Mutating a nanobody against a BrnT family toxin

The target is a BrnT family toxin from Cyanophyceae, and the sequence used may be a single domain of the protein.

Target sequence: MERKFILNGITFIWNEEKARQNKIKHKGVTFERAIEAFFDPFLVVVDASRNYEARDAIIAMDKQNYLLFVVHLQQEDDMIRIISARKATRKERNYYEN

The site combines nonpolar side chains from a helix (Phe38) and strands (Ile10, Val45, Ile58, Ile80) with a loop carrying Pro41, Phe42 and Leu43. Asn8, Gln74 and Tyr96 supply polar groups.

Starting nanobody: EVQLVESGGGVVQPGRSLRLSCAASGFTLSKFNMSWVRQAPGKGLEWIGDINPLGLKEYNPSLKSLVTISRDDSTNTLYLQMNSLRAEDTAIYYCAKSGGRRGSGPGLWGKGTLVTVSS

All structures and binding outcomes described here come from computational prediction, not measurement. Numbering runs sequentially along each chain, without an antibody scheme.

At the start, the binder's CDR2 makes most of the contacts, through Asn52, Pro53, Leu54, Leu56 and Glu58, joined by Asn33 in CDR1 and Arg101 in CDR3. Every mutation is in the binder, and each mutant is compared with the parent sequence, the best design so far.

The first mutant combines Leu54→Met, Gly99→Ile and Arg101→Met. Leu54 rests against target Phe38, Leu43, Val45 and Ile58, and its backbone hydrogen-bonds to Gln74. Gly99 in CDR3 has no consistent partner, while Arg101 lies against target Phe42 and Tyr96. Predicted binding is weaker. The mutant cannot be placed reliably on the target, and no single mutation can be blamed.

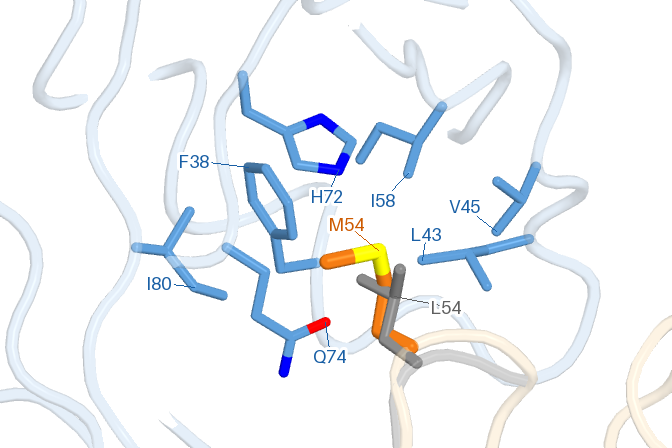
Leu54→Met, with the old side chain gray, the new one orange, and target residues including Phe38, Leu43 and Val45 blue. Each close-up shows one of several predicted models, with close polar atoms joined by dashes; a bond that most other predictions lack is treated as absent in the text.

Leu54→Arg puts a charge where leucine meets that nonpolar cluster. Computed binding goes down, and no dependable binding mode emerges. Burying a guanidinium group among hydrocarbon side chains is probably costly.

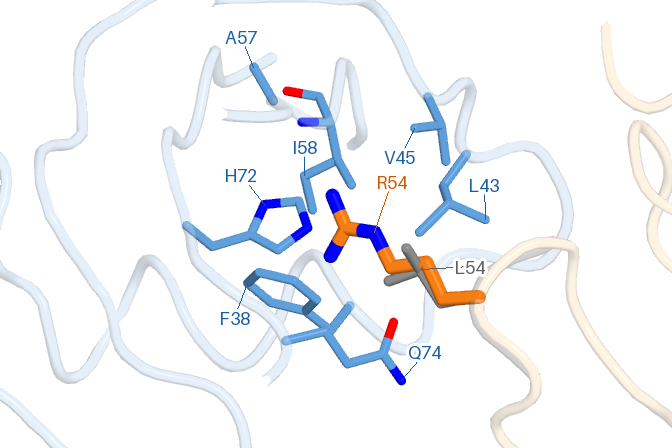
Leu54→Arg laid onto the parent's pose, near target Phe38, Val45, Ile58 and His72.

Pro53→Met, Ser98→Val and Gly99→Ile come together. Pro53 contacts target Leu43, Ser98 grazes target Phe42, and Gly99 is unengaged. The set is predicted to weaken binding, and its placement is uncertain. Losing proline's rigidity may loosen CDR2, although either CDR3 mutation could also be responsible.

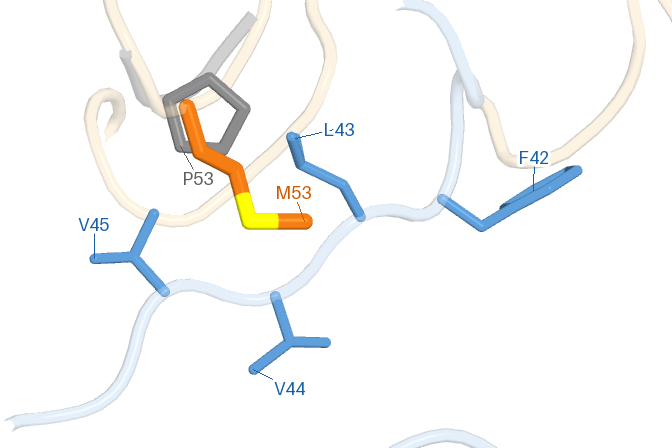
Pro53→Met laid onto the parent's pose, beside target Phe42, Leu43 and Val45.

Gly55→Arg adds a long side chain at a CDR2 position with no regular target contact. Predicted affinity is about the same, so the parent sequence stays. Arg55 forms a salt bridge with target Asp77, while binder Leu54 trades packing against target Ile58 for Gln74. These changes may offset each other.

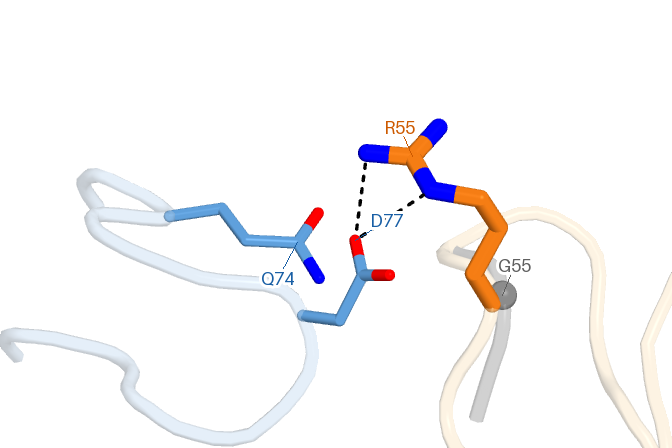
Gly55→Arg with target Gln74 and Asp77.

The next mutant carries Asn33→Val, Leu54→Asn and Arg101→Ile. On the target, the old residues meet Pro41, the Phe38 cluster, and Phe42 with Tyr96, respectively. Predicted affinity decreases, with no trustworthy pose to inspect. A polar amide in the nonpolar cluster is a plausible cause, but it is not isolated here.

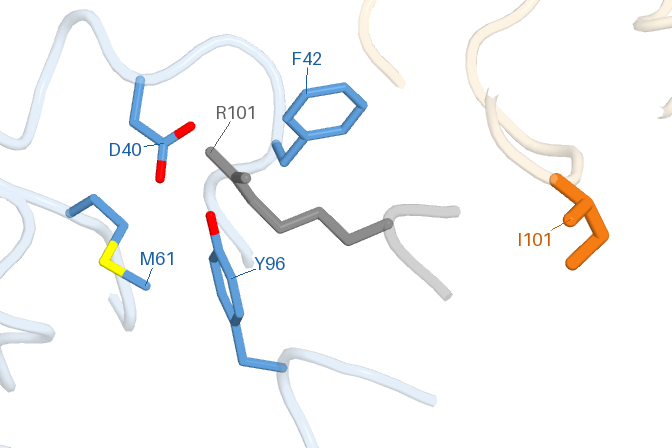
Arg101→Ile laid onto the parent's pose, near target Asp40, Phe42 and Tyr96.

Pro53→Leu, Leu56→Ile and Arg102→Tyr follow. Pro53 touches target Leu43, Leu56 lies against target Ile10 and Ile80, and Arg102 in CDR3 just reaches target Glu97. Computed binding goes down, and the docking is unresolved. Both CDR2 replacements are nonpolar, so shape may matter there, though the tyrosine clouds that inference.

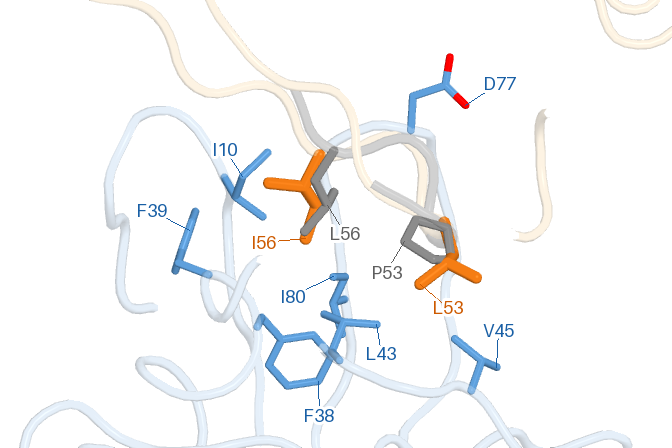
Leu56→Ile and Pro53→Leu with target Ile10, Phe38, Leu43 and Ile80.

Leu54→Met now appears alone, replacing the leucine in the target's Phe38 cluster. Predicted binding is weaker, again without a reliable placement. This mutation is therefore enough to cause a loss without the two that accompanied it earlier. Methionine is similarly nonpolar but longer and more flexible, which suggests that the cluster prefers leucine's compact branching.

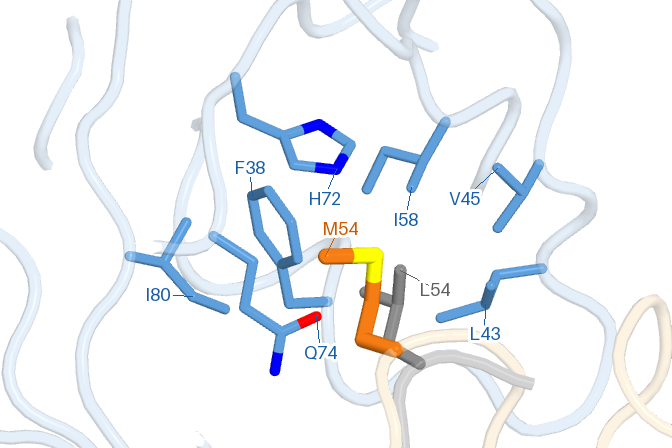
Leu54→Met among target Phe38, Leu43, Val45 and Ile58.

Asn33→Gln lengthens the amide resting on target Pro41, and Gly100→Lys adds a side chain at a CDR3 position with no stable contact. Predicted affinity increases, and this mutant becomes the parent sequence. Gln33 keeps the Pro41 contact, while Lys100 brushes target Phe42, Tyr95, Tyr96 and Asn98. Reaching toward the target's C-terminal end may help, but the two mutations cannot be separated.

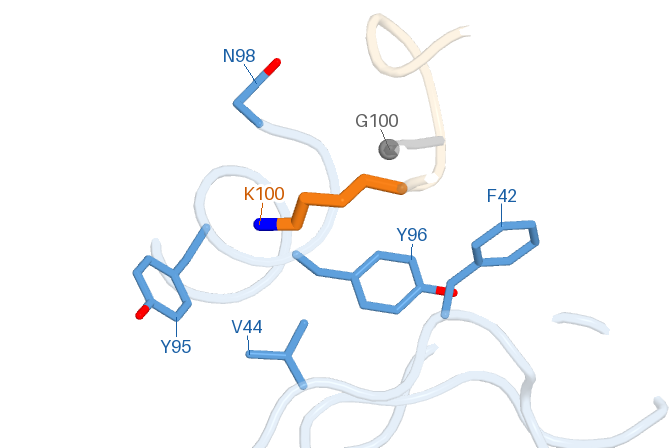
Gly100→Lys with target Phe42, Tyr95, Tyr96 and Asn98.

Glu58→Leu replaces a CDR2 carboxylate that, in this parent, lies against target Asn8. Computed binding goes up, and the mutation is carried forward. Binder Leu58 still touches Asn8 and also meets target Phe39. Leucine likely suits the aromatic ring better than a charged group does, extending the nonpolar interface.

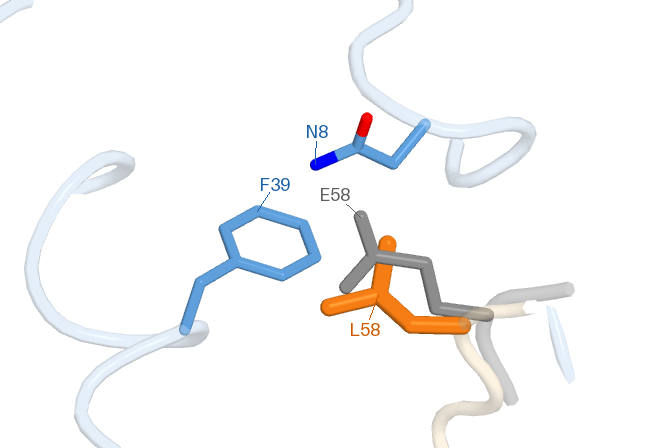
Glu58→Leu with target Asn8 and Phe39.

Leu54→Phe enlarges the residue now touching target Phe38, Val45 and Ile58. It is predicted to weaken binding. On the target, the ring gains Leu43, His72 and Ile80 but loses Val45, and the backbone hydrogen bond to Gln74 disappears. Neighbouring contacts also shift: despite some gains, binder Leu56 leaves target Ile80 and binder Leu58 leaves target Asn8. The ring seems to displace CDR2, again pointing to a shape preference for leucine.

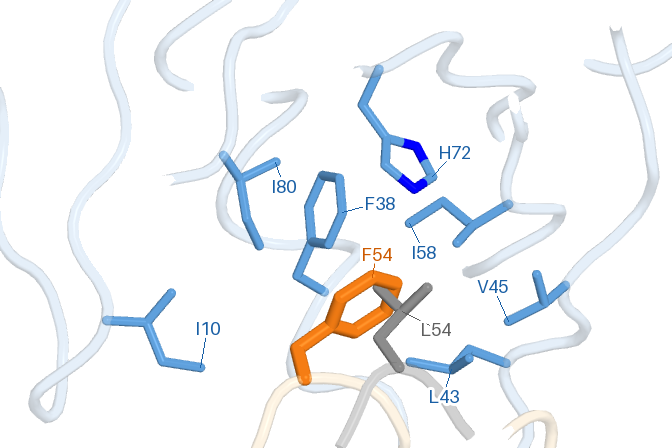
Leu54→Phe among target Phe38, Leu43, Ile58, His72 and Ile80.

Gly99→Phe places a ring where glycine only skims target Phe42. Predicted affinity decreases. Phe99 finds no lasting partner, although binder Lys100 now leans on Phe42. A bulky nonpolar group with nothing to cover may disturb CDR3.

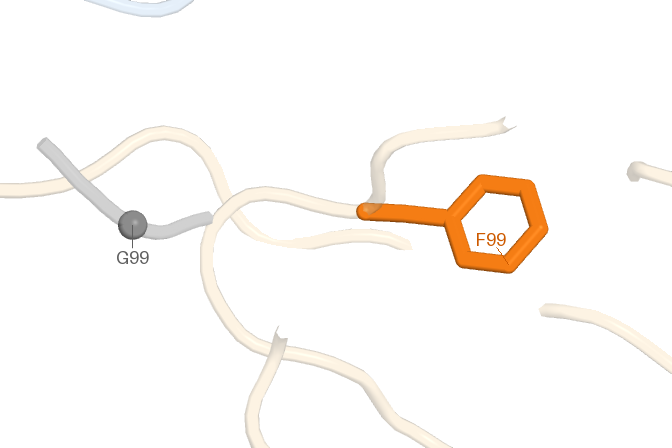
Gly99→Phe, with the parent laid onto the mutant's pose and no target residue near enough to draw.

Arg102→Ala trims a side chain that, in the current parent, forms a salt bridge with target Glu97. Computed binding is essentially unchanged, and the parent sequence is retained. Ala102 still touches Glu97, so the charge pair apparently adds little, perhaps because water competes for both groups.

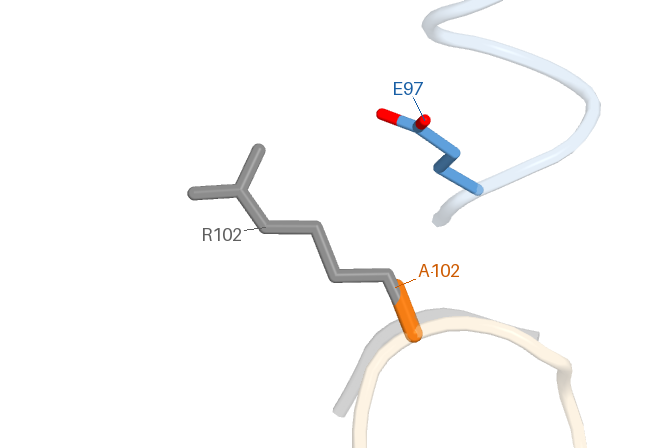
Arg102→Ala with target Glu97.

Gln33→Phe, Lys100→Trp and Arg102→Asn alter the residues contacting target Pro41, Asn98 and Glu97, respectively. Predicted binding is far weaker. Phe33 stays on Pro41, but Trp100 makes only glancing contact with target Phe42, and Asn102 disengages. Since alanine is tolerated at binder position 102, the aromatic replacements are the likelier causes, though neither is tested alone.

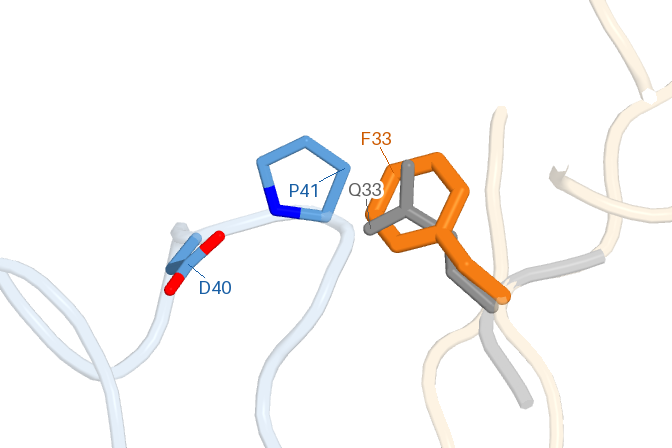
Gln33→Phe with target Asp40 and Pro41.

Gly55→Arg is tried on the current parent, whose glycine lightly touches target Asp77. The mutation is predicted to strengthen binding and joins the parent sequence. Arg55 lies against Asp77, without the salt bridge seen earlier. The benefit seems to depend on the intervening mutations, but the contacts do not explain why.

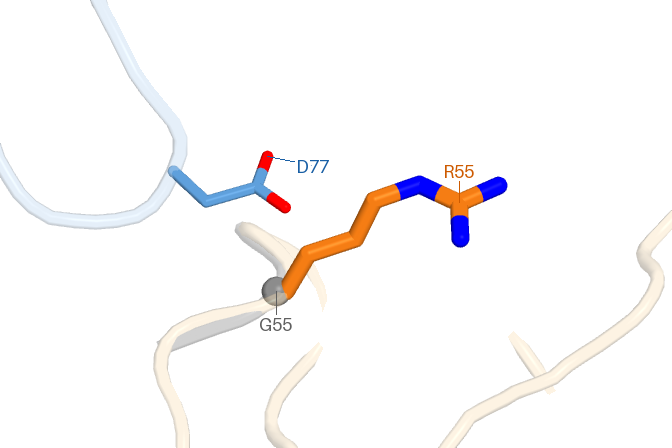
Gly55→Arg with target Asp77.

Asn52→Met is paired with Leu56→Arg. Asn52 hydrogen-bonds to the backbone of target Phe38, and Leu56 nestles among target Ile10, Phe38 and Ile80. Computed binding goes down sharply, leaving no credible pose. Methionine cannot reproduce the amide's hydrogen bond, and arginine brings charge to a nonpolar patch, so either could account for the loss.

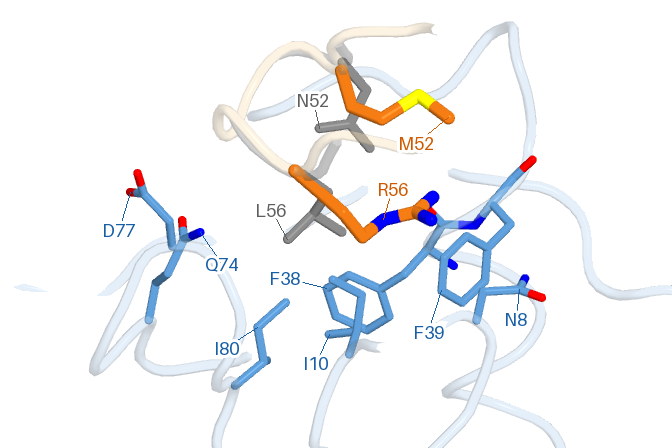
Leu56→Arg and Asn52→Met laid onto the parent's pose, near target Ile10, Phe38 and Ile80.

Gly99→Asp, Arg102→Ala and Pro106→Leu all fall in CDR3. Gly99 grazes target Phe42, Arg102 now only brushes target Glu97 and Asn98, and Pro106 has no persistent contact. Predicted binding is stronger, and all three enter the parent sequence. Asp99 remains marginal to Phe42, and neither Ala102 nor Leu106 engages the target. Elsewhere, binder Ser98 and Lys100 settle against Phe42 and binder Asn52 gains target Leu43, while binder Arg101 leaves target Phe42 and Tyr96. The gain may come from a rearranged loop, with no one mutation clearly responsible.

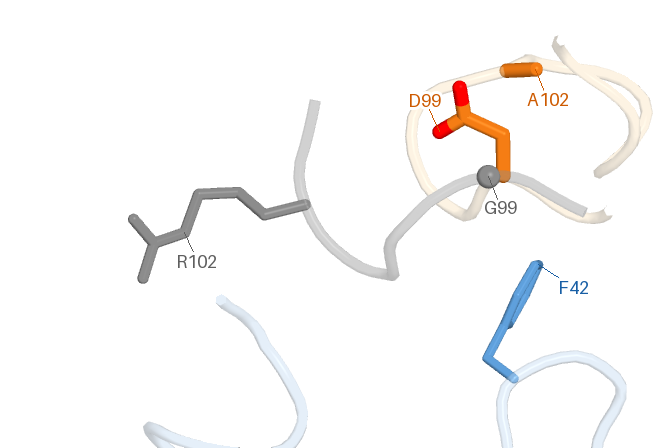
Arg102→Ala and Gly99→Asp near target Phe42, with the parent laid onto the mutant's pose.

Asp99→Leu swaps the carboxylate at the edge of target Phe42 for a nonpolar group of similar size. Predicted affinity decreases greatly. Leu99 makes the same faint contact, but binder Asn52 loses target Leu43 and binder Lys100 loses its packing against target Tyr96. Together with the phenylalanine result, this suggests that position 99 acts through loop conformation and accommodates nonpolar bulk poorly.

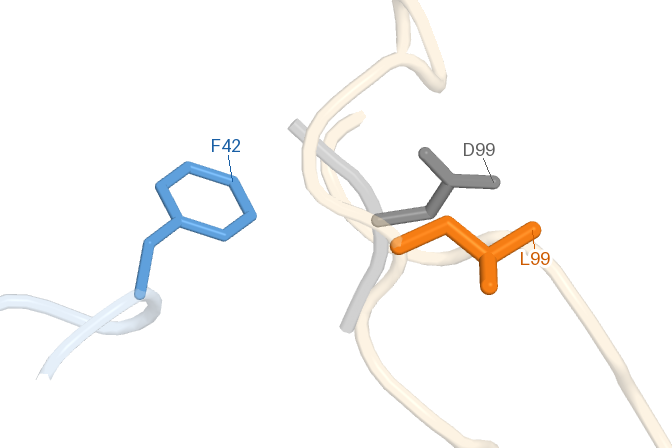
Asp99→Leu with target Phe42.

The best design overall carries Asn33→Gln, Gly55→Arg, Glu58→Leu, Gly99→Asp, Gly100→Lys, Arg102→Ala and Pro106→Leu. Its predicted binding is far stronger than that of the starting nanobody, and its interface is modelled with confidence.

Final sequence: EVQLVESGGGVVQPGRSLRLSCAASGFTLSKFQMSWVRQAPGKGLEWIGDINPLRLKLYNPSLKSLVTISRDDSTNTLYLQMNSLRAEDTAIYYCAKSDKRAGSGLGLWGKGTLVTVSS

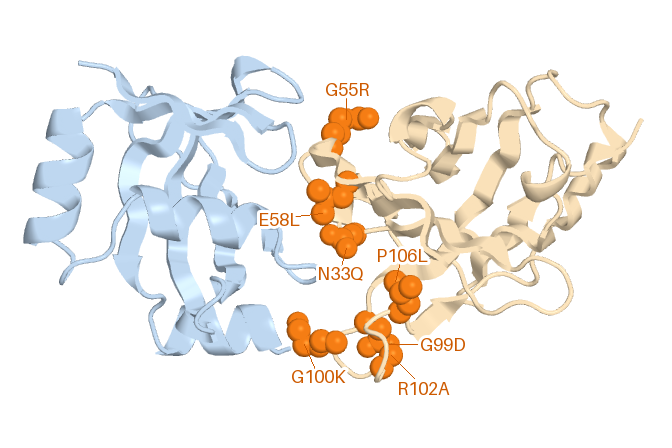
The whole final complex, with the target pale blue, the binder pale orange, and side chains that differ from the start as orange spheres.

The predictions favor a binder whose CDR2 covers the target's nonpolar surface with leucines: Leu54 on target Phe38 and Val45, Leu56 on target Ile10, Phe38 and Ile80, and Leu58 on target Asn8 and Phe39. Hydrogen bonds link binder Asn52 to the Phe38 backbone and the Leu54 backbone to target Gln74. Binder Pro53 and Gln33 cover target Leu43 and Pro41, respectively. In CDR3, Ser98 and Lys100 meet target Phe42, and Lys100 also lies against target Tyr96 and hydrogen-bonds to its backbone.

Among the other binder positions, the predictions favor aspartate over leucine at 99 and, in the later background only, arginine at 55, while salt bridges to the target bring no evident gain. They argue against large nonpolar residues at 99 and against replacing Leu54, even with methionine or phenylalanine. They also favor keeping Asn52, Pro53 and Leu56, although that evidence comes only from combined mutations.